Biochemist: What is the target, and where does the binder sit?

Structural biologist: It is an anti-sigma factor antagonist from Nitrospinota. The binder, a nanobody, covers a patch of helices and adjoining loops. Every structure and outcome here is computed, and none is measured.

Biochemist: The target sequence is: MASQGIEIAKANNNGIVSLSLKGYMDMNSSPDVREVLTQHFGGGTKAIIVDLSEVPYIDSSGIATLVEGLQWSHSSEKKFRLVGLTPTVKDIFEIARLLQVFEVFGTLEEATQGV

The starting nanobody, numbered sequentially along its chain, is: QVQLQESGGGLVQAGGSLRLSCAASGSIFSIFMMGWYRQAPGKEREFVAAILSNGRTVYRDSVKGRFTISRDNAKNTVYLQMNSLKPEDTAVYYCAAEQMIEGRAYDYWGQGTQVTVSS

Computed backbone of the complex, before any changes:
């Protein structure tokens, strides 16, 4: 459903869950993203792919949400991958030294390889 | 700790301009982003604009072309120049700073400054 400040579209293709986000990933919207993420770490999920190509901005709340997703993926032995960092988000990740922390890809096709 | 002090709010007619300032002090090393959020009565706080430590700026779509964020590194101060103000810009504007220390992100907030745009 529409959340204030961010749209979340979900798809599941054979256990590969993709979440396409559109809008600002900030203190207002990050709880909604977090809730959706937690719903998909169970069952037959093999990988969670977060498409950030329409996210022009992320703050510390959004960063924390993505870090939590990565931590959950490690503890559940699932893949957690990011797609399509916008120029501003990529700069934020670079400055915060997060580019080596996440598996980041340019396209959804690339992010599904090896899953 | 980081302290943030906003100034520059006030009452202005629609179409007018205001310039907000936010001075940062304290342990300001590794602040990677400073910016502005706003909260109108009965609404949730929303992102307005930010400037990264590398100088990149980002704006909410509804303010692009009207608002400009800038920084004076010597004074550790960011500014928000607000032009062509509309009644819907009426809100308390909060300065925010994001700091990254050893992989942890910390948020700091000012107390807010009221901007009121009358028609």
């Amino acid at each position: 459903m529409a959340s204030q400040g961010i749209e979340i579209a979900k798809a599941n293709n054979n256990g590969i869950v993709s979440l396409s986000l559109k809008g600002y990933m900030d203190m207002n919207s990050s709880p909604d993203v977090r809730e959706v993420l937690t719903q998909h770490f169970g069952g037959g999920t093999k990988a969670i792919i977060v498409d950030l190509s329409e996210v022009p901005y992320i703050d510390s709340s959004g960063i924390a949400t993505l870090v939590e997703g990565l931590q959950w993926s490690h503890s559940s032995e699932k893949k957690f991958r990011l797609v399509g960092l916008t120029p501003t988000v990529k700069d934020i990740f670079e400055i915060a030294r997060l580019l080596q922390v996440f598996e980041v890809f340019g396209t959804l096709e690339e992010a599904t390889q090896g899953v | 700790q980081v302290q943030l002090q906003e100034s520059g709010g006030g009452l202005v007619q629609a179409g007018g301009s205001l310039r907000l300032s936010c001075a940062a002090s304290g342990s300001i090393f590794s602040i990677f982003m400073m910016g502005w959020y706003r909260q109108a009565p009965g609404k949730e706080r929303e992102f307005v604009a930010a400037i990264l430590s590398n100088g990149r700026t980002v704006y909410r779509d509804s303010v692009k072309g009207r608002f400009t964020i800038s920084r004076d590194n010597a004074k550790n101060t960011v500014y928000l120049q607000m032009n062509s103000l509309k009644p819907e810009d009426t809100a308390v504007y909060y300065c925010a700073a994001e700091q990254m220390i050893e992989g942890r992100a910390y948020d700091y907030w000012g107390q807010g400054t009221q901007v009121t745009v009358s028609s």

The first round is Arg56Thr, in CDR2. Does predicted binding get better or worse?

Structural biologist: Far worse. Arg56 lies against target Pro87, Thr88 and Asp91, forming a salt bridge with the aspartate. Threonine hydrogen-bonds to Asp91 but lacks the charge and reach, which probably explains the drop. Binder Asn54 and Asp107 also lose hydrogen bonds.

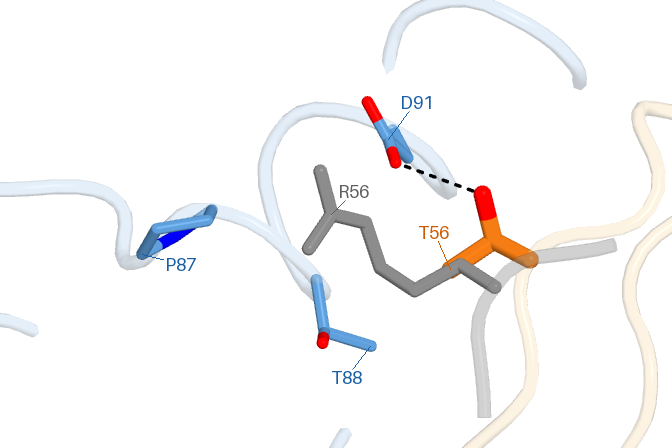
Arg56Thr beside target Pro87, Thr88 and Asp91, with the old side chain gray, the new one orange and target residues blue. Here and below, any dashes link polar atoms that lie close in one sampled model; the text follows the consensus of the predictions, so the two can differ.

Biochemist: Does Phe32Ile with Leu52Tyr and Val58Gln retain, exceed or fall short of the starting design's binding?

Structural biologist: It falls far short in the prediction. Phe32 and Leu52 originally meet the target helix bearing Ile95, and Val58 touches target Tyr57 and Thr88. The variant cannot be placed reliably, so no single substitution takes the blame.

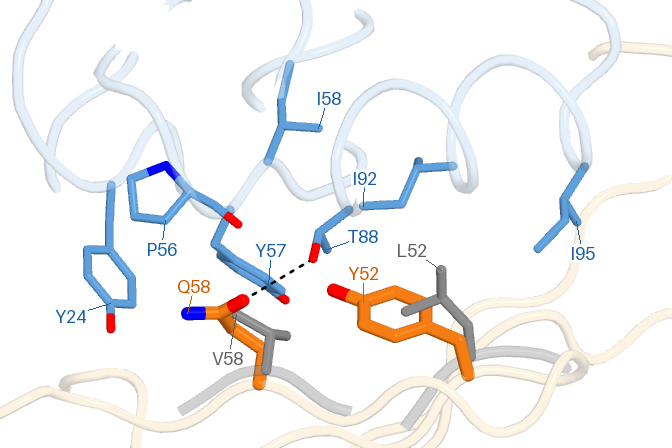
Leu52Tyr and Val58Gln, with target residues including Tyr57, Thr88, Ile92 and Ile95.

Biochemist: Can Tyr59Met out-bind the starting design?

Structural biologist: No, they are predicted to tie. Either side chain only grazes target Tyr24, so this CDR2 position seems to contribute little. The starting design stays.

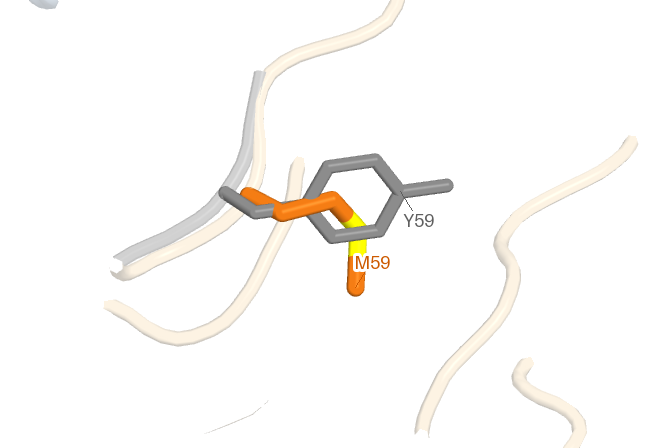
Tyr59Met, with no target residue near enough to draw.

Biochemist: Met33Lys with Arg104Ile binds about as well as the starting design: true or false?

Structural biologist: False; it is predicted to bind better. In CDR1, Met33 rests against target Tyr57, Asp59 and Ile92. Lysine keeps the Tyr57 contact and hydrogen-bonds to that residue and the backbone of target Ile58. Position 104 in CDR3 makes no lasting contact either way, so Lys33 is the likelier contributor, though it is not isolated. Both carry forward.

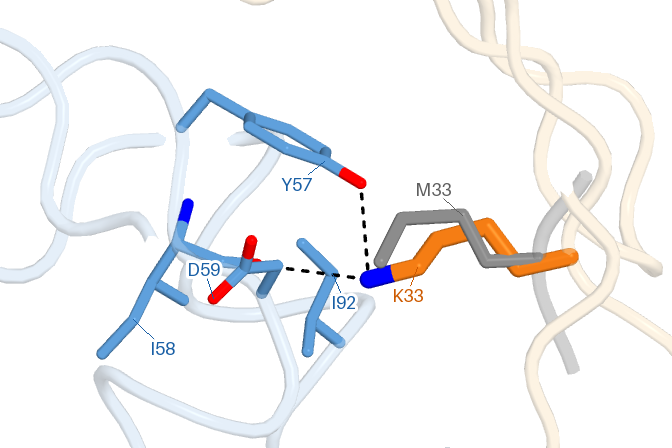
Met33Lys beside target Tyr57, Ile58, Asp59 and Ile92.

Biochemist: Is binding better or worse with Ile104Arg, Tyr106Ile and Asp107Asn, all in CDR3?

Structural biologist: Far worse, by prediction. Asp107 hydrogen-bonds to target Ser60, which asparagine only brushes, and binder Met100 leaves target Ile63. Positions 104 and 106 have no stable contact before or after, but indirect effects remain possible.

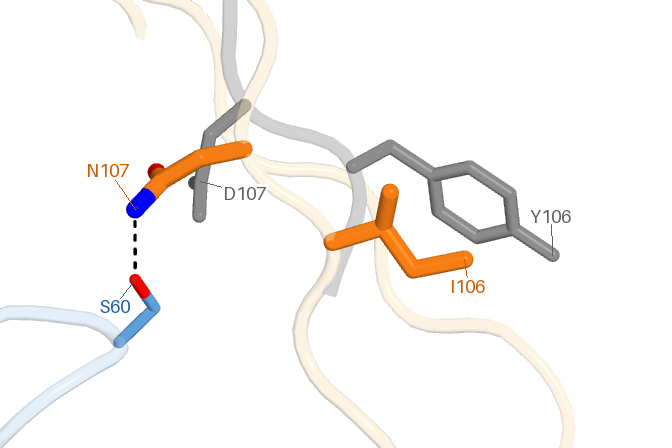
Asp107Asn and Tyr106Ile near target Ser60.

Biochemist: Does Lys33Ala match, exceed or fall short of the best design so far?

Structural biologist: It exceeds it in predicted binding and is kept. Alanine gives up lysine's hydrogen bonds but still touches target Tyr57, while neighbouring binder Phe32 gains target Ile63, Ile92 and Ile95. A small residue may let that ring settle onto the hydrophobic patch, outweighing contacts lost at target Tyr24 and Ser60.

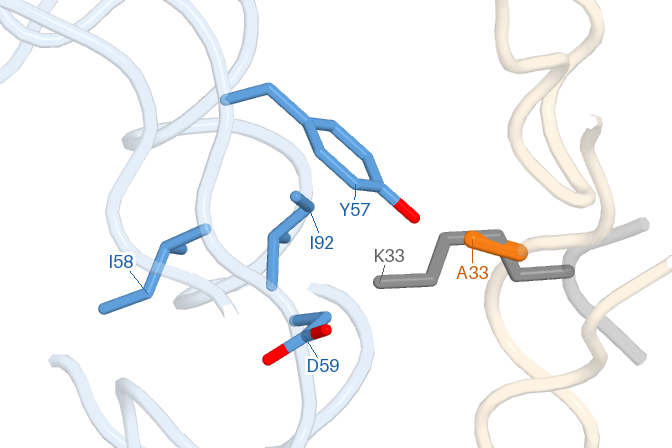
Lys33Ala beside target Tyr57, Ile58, Asp59 and Ile92.

Biochemist: Can a variant with Asn54Tyr, Thr57Leu and Glu98Asn out-bind that design?

Structural biologist: No, it is predicted to fall far short. Asn54 hydrogen-bonds to target Asp91, Thr57 skims target Thr88, and Glu98 in CDR3 hydrogen-bonds to the side chain and backbone of target Ser60. Losing those bonds could matter, but the variant has no dependable modelled placement to confirm it.

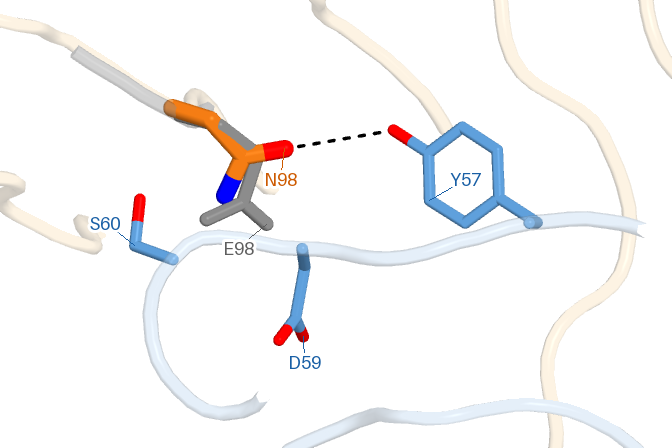
Glu98Asn beside target Tyr57, Asp59 and Ser60.

Biochemist: Ala105Val leaves binding about equal: true or false?

Structural biologist: False; computed binding is far worse. Both residues touch target Ser60 and Ile63, but with valine, binder Phe32 and Met100 lose Ile63. The branched side chain may crowd them away.

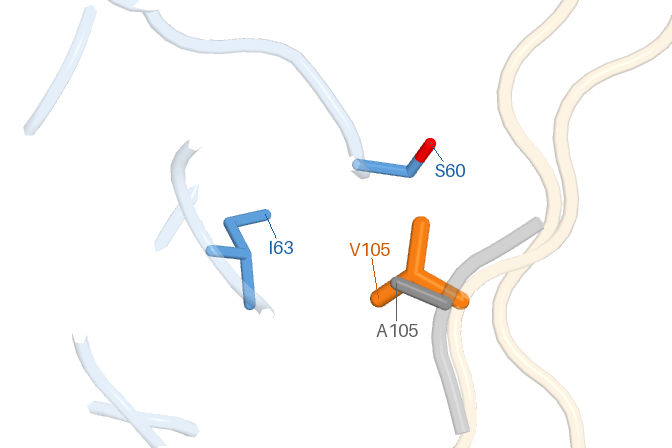
Ala105Val beside target Ser60 and Ile63.

Biochemist: With Tyr106Ile, does predicted binding to the target get worse or better?

Structural biologist: Neither, as modelled. Position 106 now hydrogen-bonds to target Ser60 through its backbone, which isoleucine does too. Tyrosine stays.

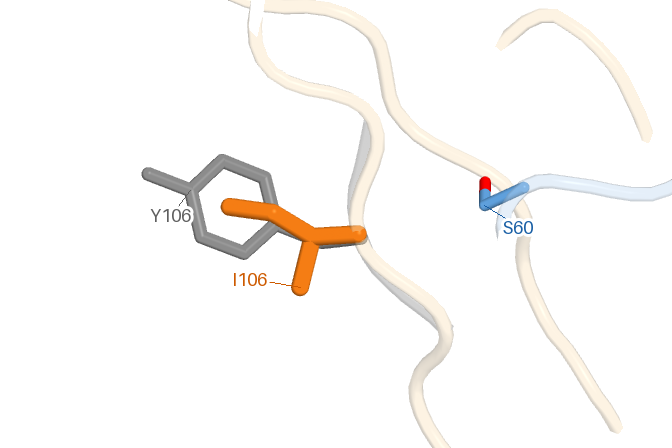
Tyr106Ile near target Ser60.

Biochemist: Does Tyr106Asn retain, exceed or fall short of the binding of the best design so far?

Structural biologist: It is expected to retain it. The same backbone bond survives with a polar side chain. Binder Tyr59 and Arg60 gain contacts with target Tyr24 without evident benefit, and the substitution is not kept.

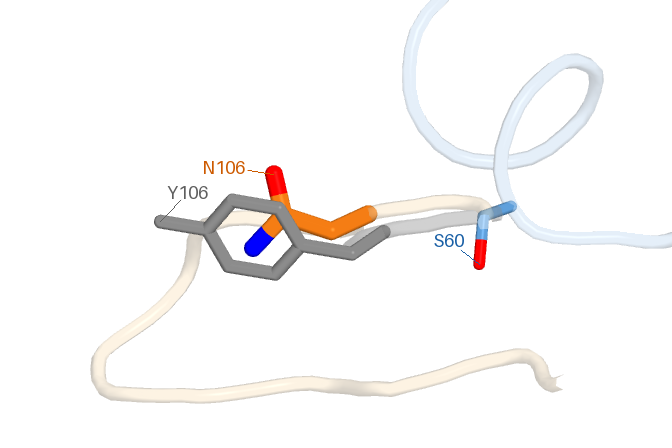
Tyr106Asn near target Ser60.

Biochemist: Can Leu52Phe, Ser53Lys and Ala105Tyr together out-bind the best design so far?

Structural biologist: No, predicted binding falls far short. Leu52 fits against target Thr88, Ile92 and Ile95, Ser53 just reaches Ile95, and Ala105 sits by target Ser60 and Ile63. Every replacement is larger, so crowding is plausible, but no trustworthy arrangement emerges to show it.

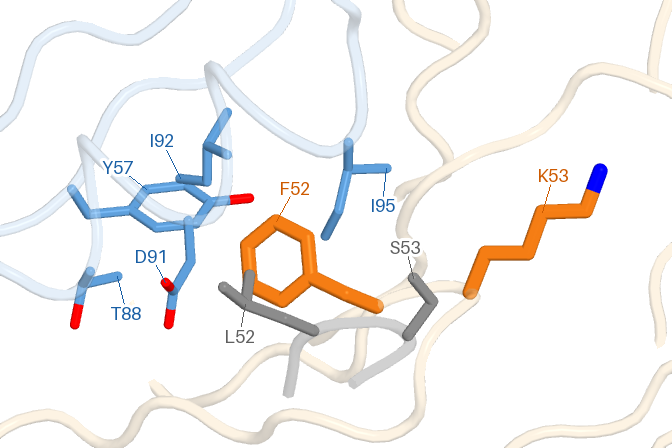
Leu52Phe and Ser53Lys with target Tyr57, Thr88, Asp91, Ile92 and Ile95.

Biochemist: Glu98Lys with Met100Trp binds about as well as the best design so far: true or false?

Structural biologist: False; it is predicted to bind far worse. Lysine turns a like-charge pairing with target Asp59 into a salt bridge, but loses glutamate's hydrogen bonds to target Ser60. Tryptophan keeps target Ile63 and Ala96, trading Leu98 for Ala64 and Val67. The lost bonds, the added bulk or both may outweigh the better charge match.

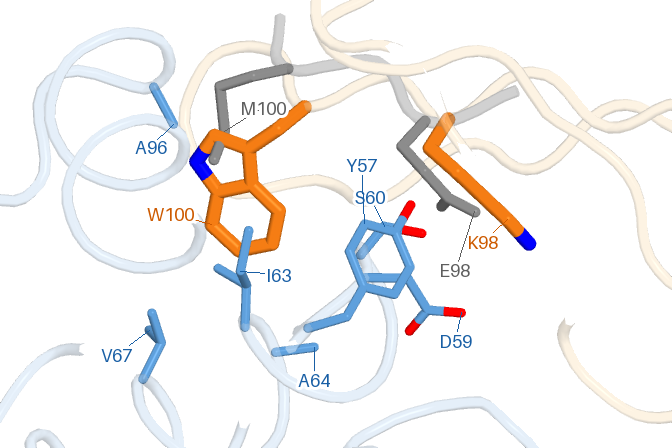
Met100Trp and Glu98Lys, with target residues including Asp59, Ser60, Ile63 and Ala96.

Biochemist: Is binding better or worse with Ala50Trp and Met100Phe?

Structural biologist: Far worse, the prediction says. Trp50 in CDR2 adds a hydrogen bond to target Tyr57, which alanine simply touches, but binder Ala33 loses that tyrosine and Leu52 loses target Thr88. Phe100 lacks methionine's contact with target Ile63. Either rigid ring might disturb the fit.

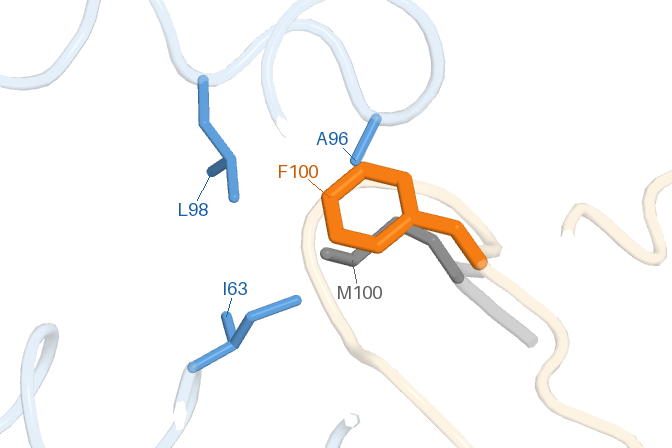
Met100Phe beside target Ile63, Ala96 and Leu98.

Biochemist: Does Phe32Ile with Ser53Thr match, exceed or fall short of the best design so far?

Structural biologist: It falls short in computed binding. Phe32 spans target Ile63, Ile92 and Ile95, whereas isoleucine reaches only Ile95. Position 53 hardly touches the target either way, so the missing ring is the likelier cause.

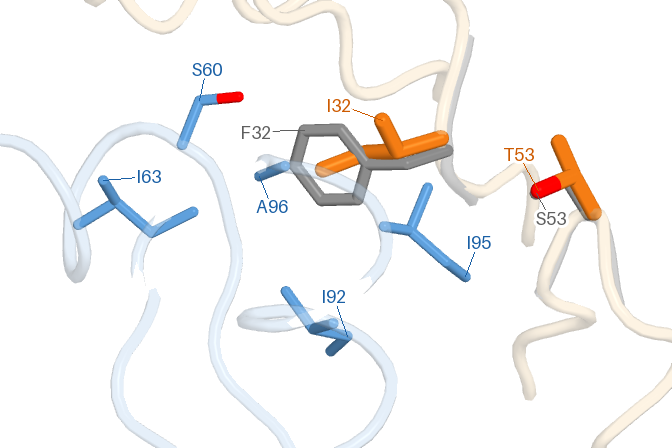
Phe32Ile and Ser53Thr, with target residues including Ile63, Ile92 and Ile95.

Biochemist: Can Ser30Gly, Tyr59Arg and Asp107Asn together out-bind the best design so far?

Structural biologist: Yes, they are predicted to, and all three carry forward. Asp107 by now hydrogen-bonds to target Ser60 and Ser61, but sits near the negative target Asp59. Asparagine sheds both the bonds and the repulsion. Binder position 30 still lacks a stable contact, and 59 still grazes target Tyr24. Charge relief may help, but Asp107Asn also appears in a much poorer earlier combination, so the contacts do not settle the cause.

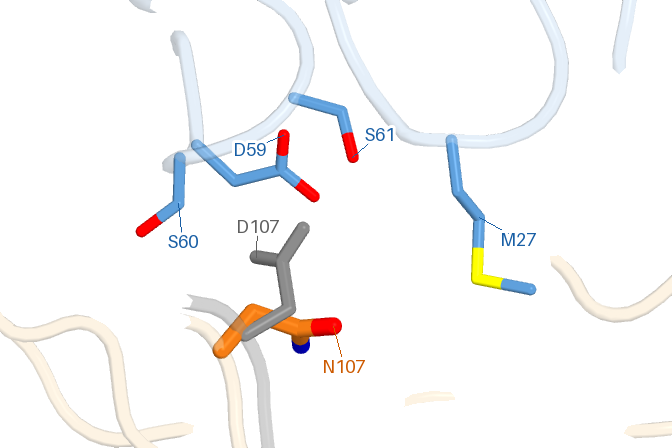
Asp107Asn beside target Met27, Asp59, Ser60 and Ser61.

Biochemist: Adding Ala50Ser and Arg56Thr leaves binding about equal: true or false?

Structural biologist: False; predicted binding is worse. Serine adds a hydrogen bond to target Tyr57, while threonine again forfeits the salt bridge to target Asp91 and the packing against Pro87 and Thr88. The first round points to Arg56Thr as the probable cause.

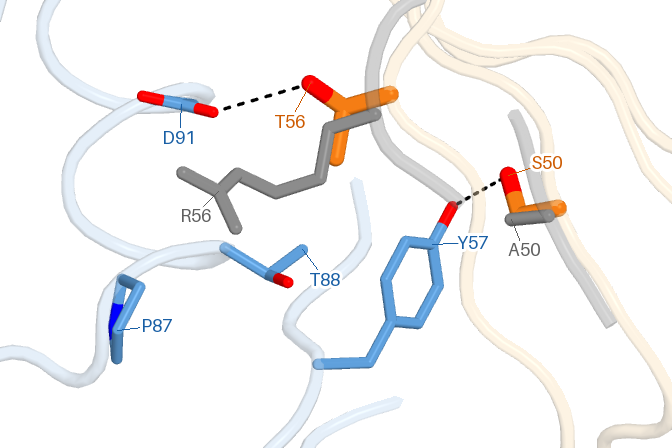
Arg56Thr and Ala50Ser with target Tyr57, Pro87, Thr88 and Asp91.

Biochemist: Does Tyr106Leu retain, exceed or fall short of the binding of the best design so far?

Structural biologist: It retains it, as modelled. The backbone bond to target Ser60 persists, again suggesting that this side chain matters little. Binder Gln99 gains a backbone bond to Ser60, while Ala33 and Met100 lose some packing. Tyrosine stays.

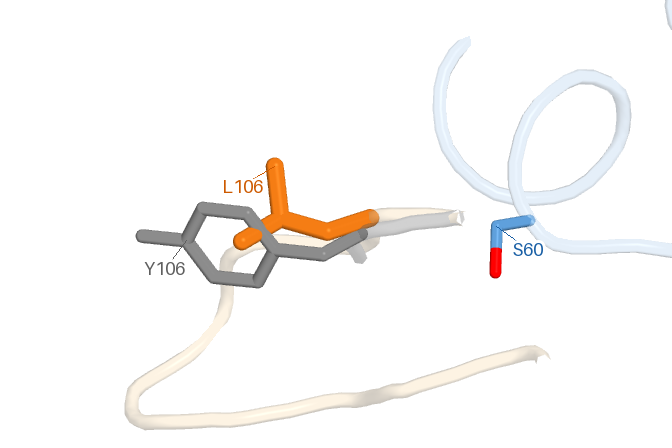
Tyr106Leu near target Ser60.

Biochemist: Which design ranks highest overall?

Structural biologist: The one carrying Ser30Gly, Met33Ala, Tyr59Arg, Arg104Ile and Asp107Asn. It is predicted to bind far better than the start, with a confidently modelled interface.

Its sequence is: QVQLQESGGGLVQAGGSLRLSCAASGSIFGIFAMGWYRQAPGKEREFVAAILSNGRTVRRDSVKGRFTISRDNAKNTVYLQMNSLKPEDTAVYYCAAEQMIEGIAYNYWGQGTQVTVSS

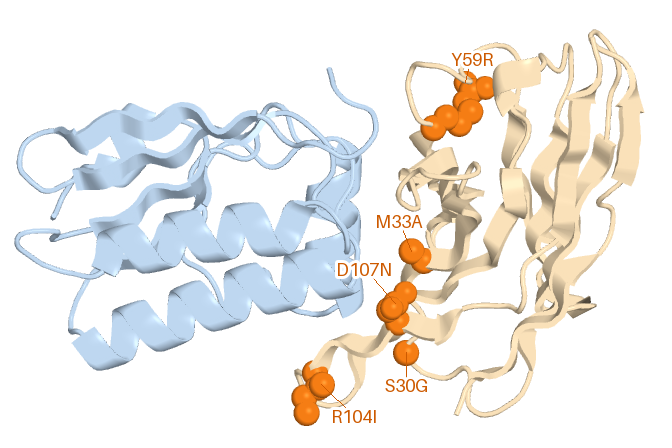
The whole final complex, with the target pale blue, the binder pale orange and side chains that differ from the start as orange spheres.

Biochemist: What does this target want from a binder?

Structural biologist: The predictions favor hydrophobic cover for target Ile63, Ile92 and Ile95, supplied by the binder's aromatic Phe32, aliphatic Leu52 and flexible Met100. Binder Phe47 and Val58 rest against target Tyr57. The favored polar anchors are a long, positive Arg56, alongside Asn54, at target Asp91, and Glu98 at target Ser60.

They also favor small residues at binder positions 33 and 105, probably at 50 too, and perhaps a neutral one at 107. Position 106 binds through its backbone and tolerates varied side chains. They argue against shortening Arg56 or enlarging Ala105 and, less certainly because those substitutions come in groups, against removing the Phe32 ring, replacing Glu98 or putting aromatic rings at 50, 52 or 100.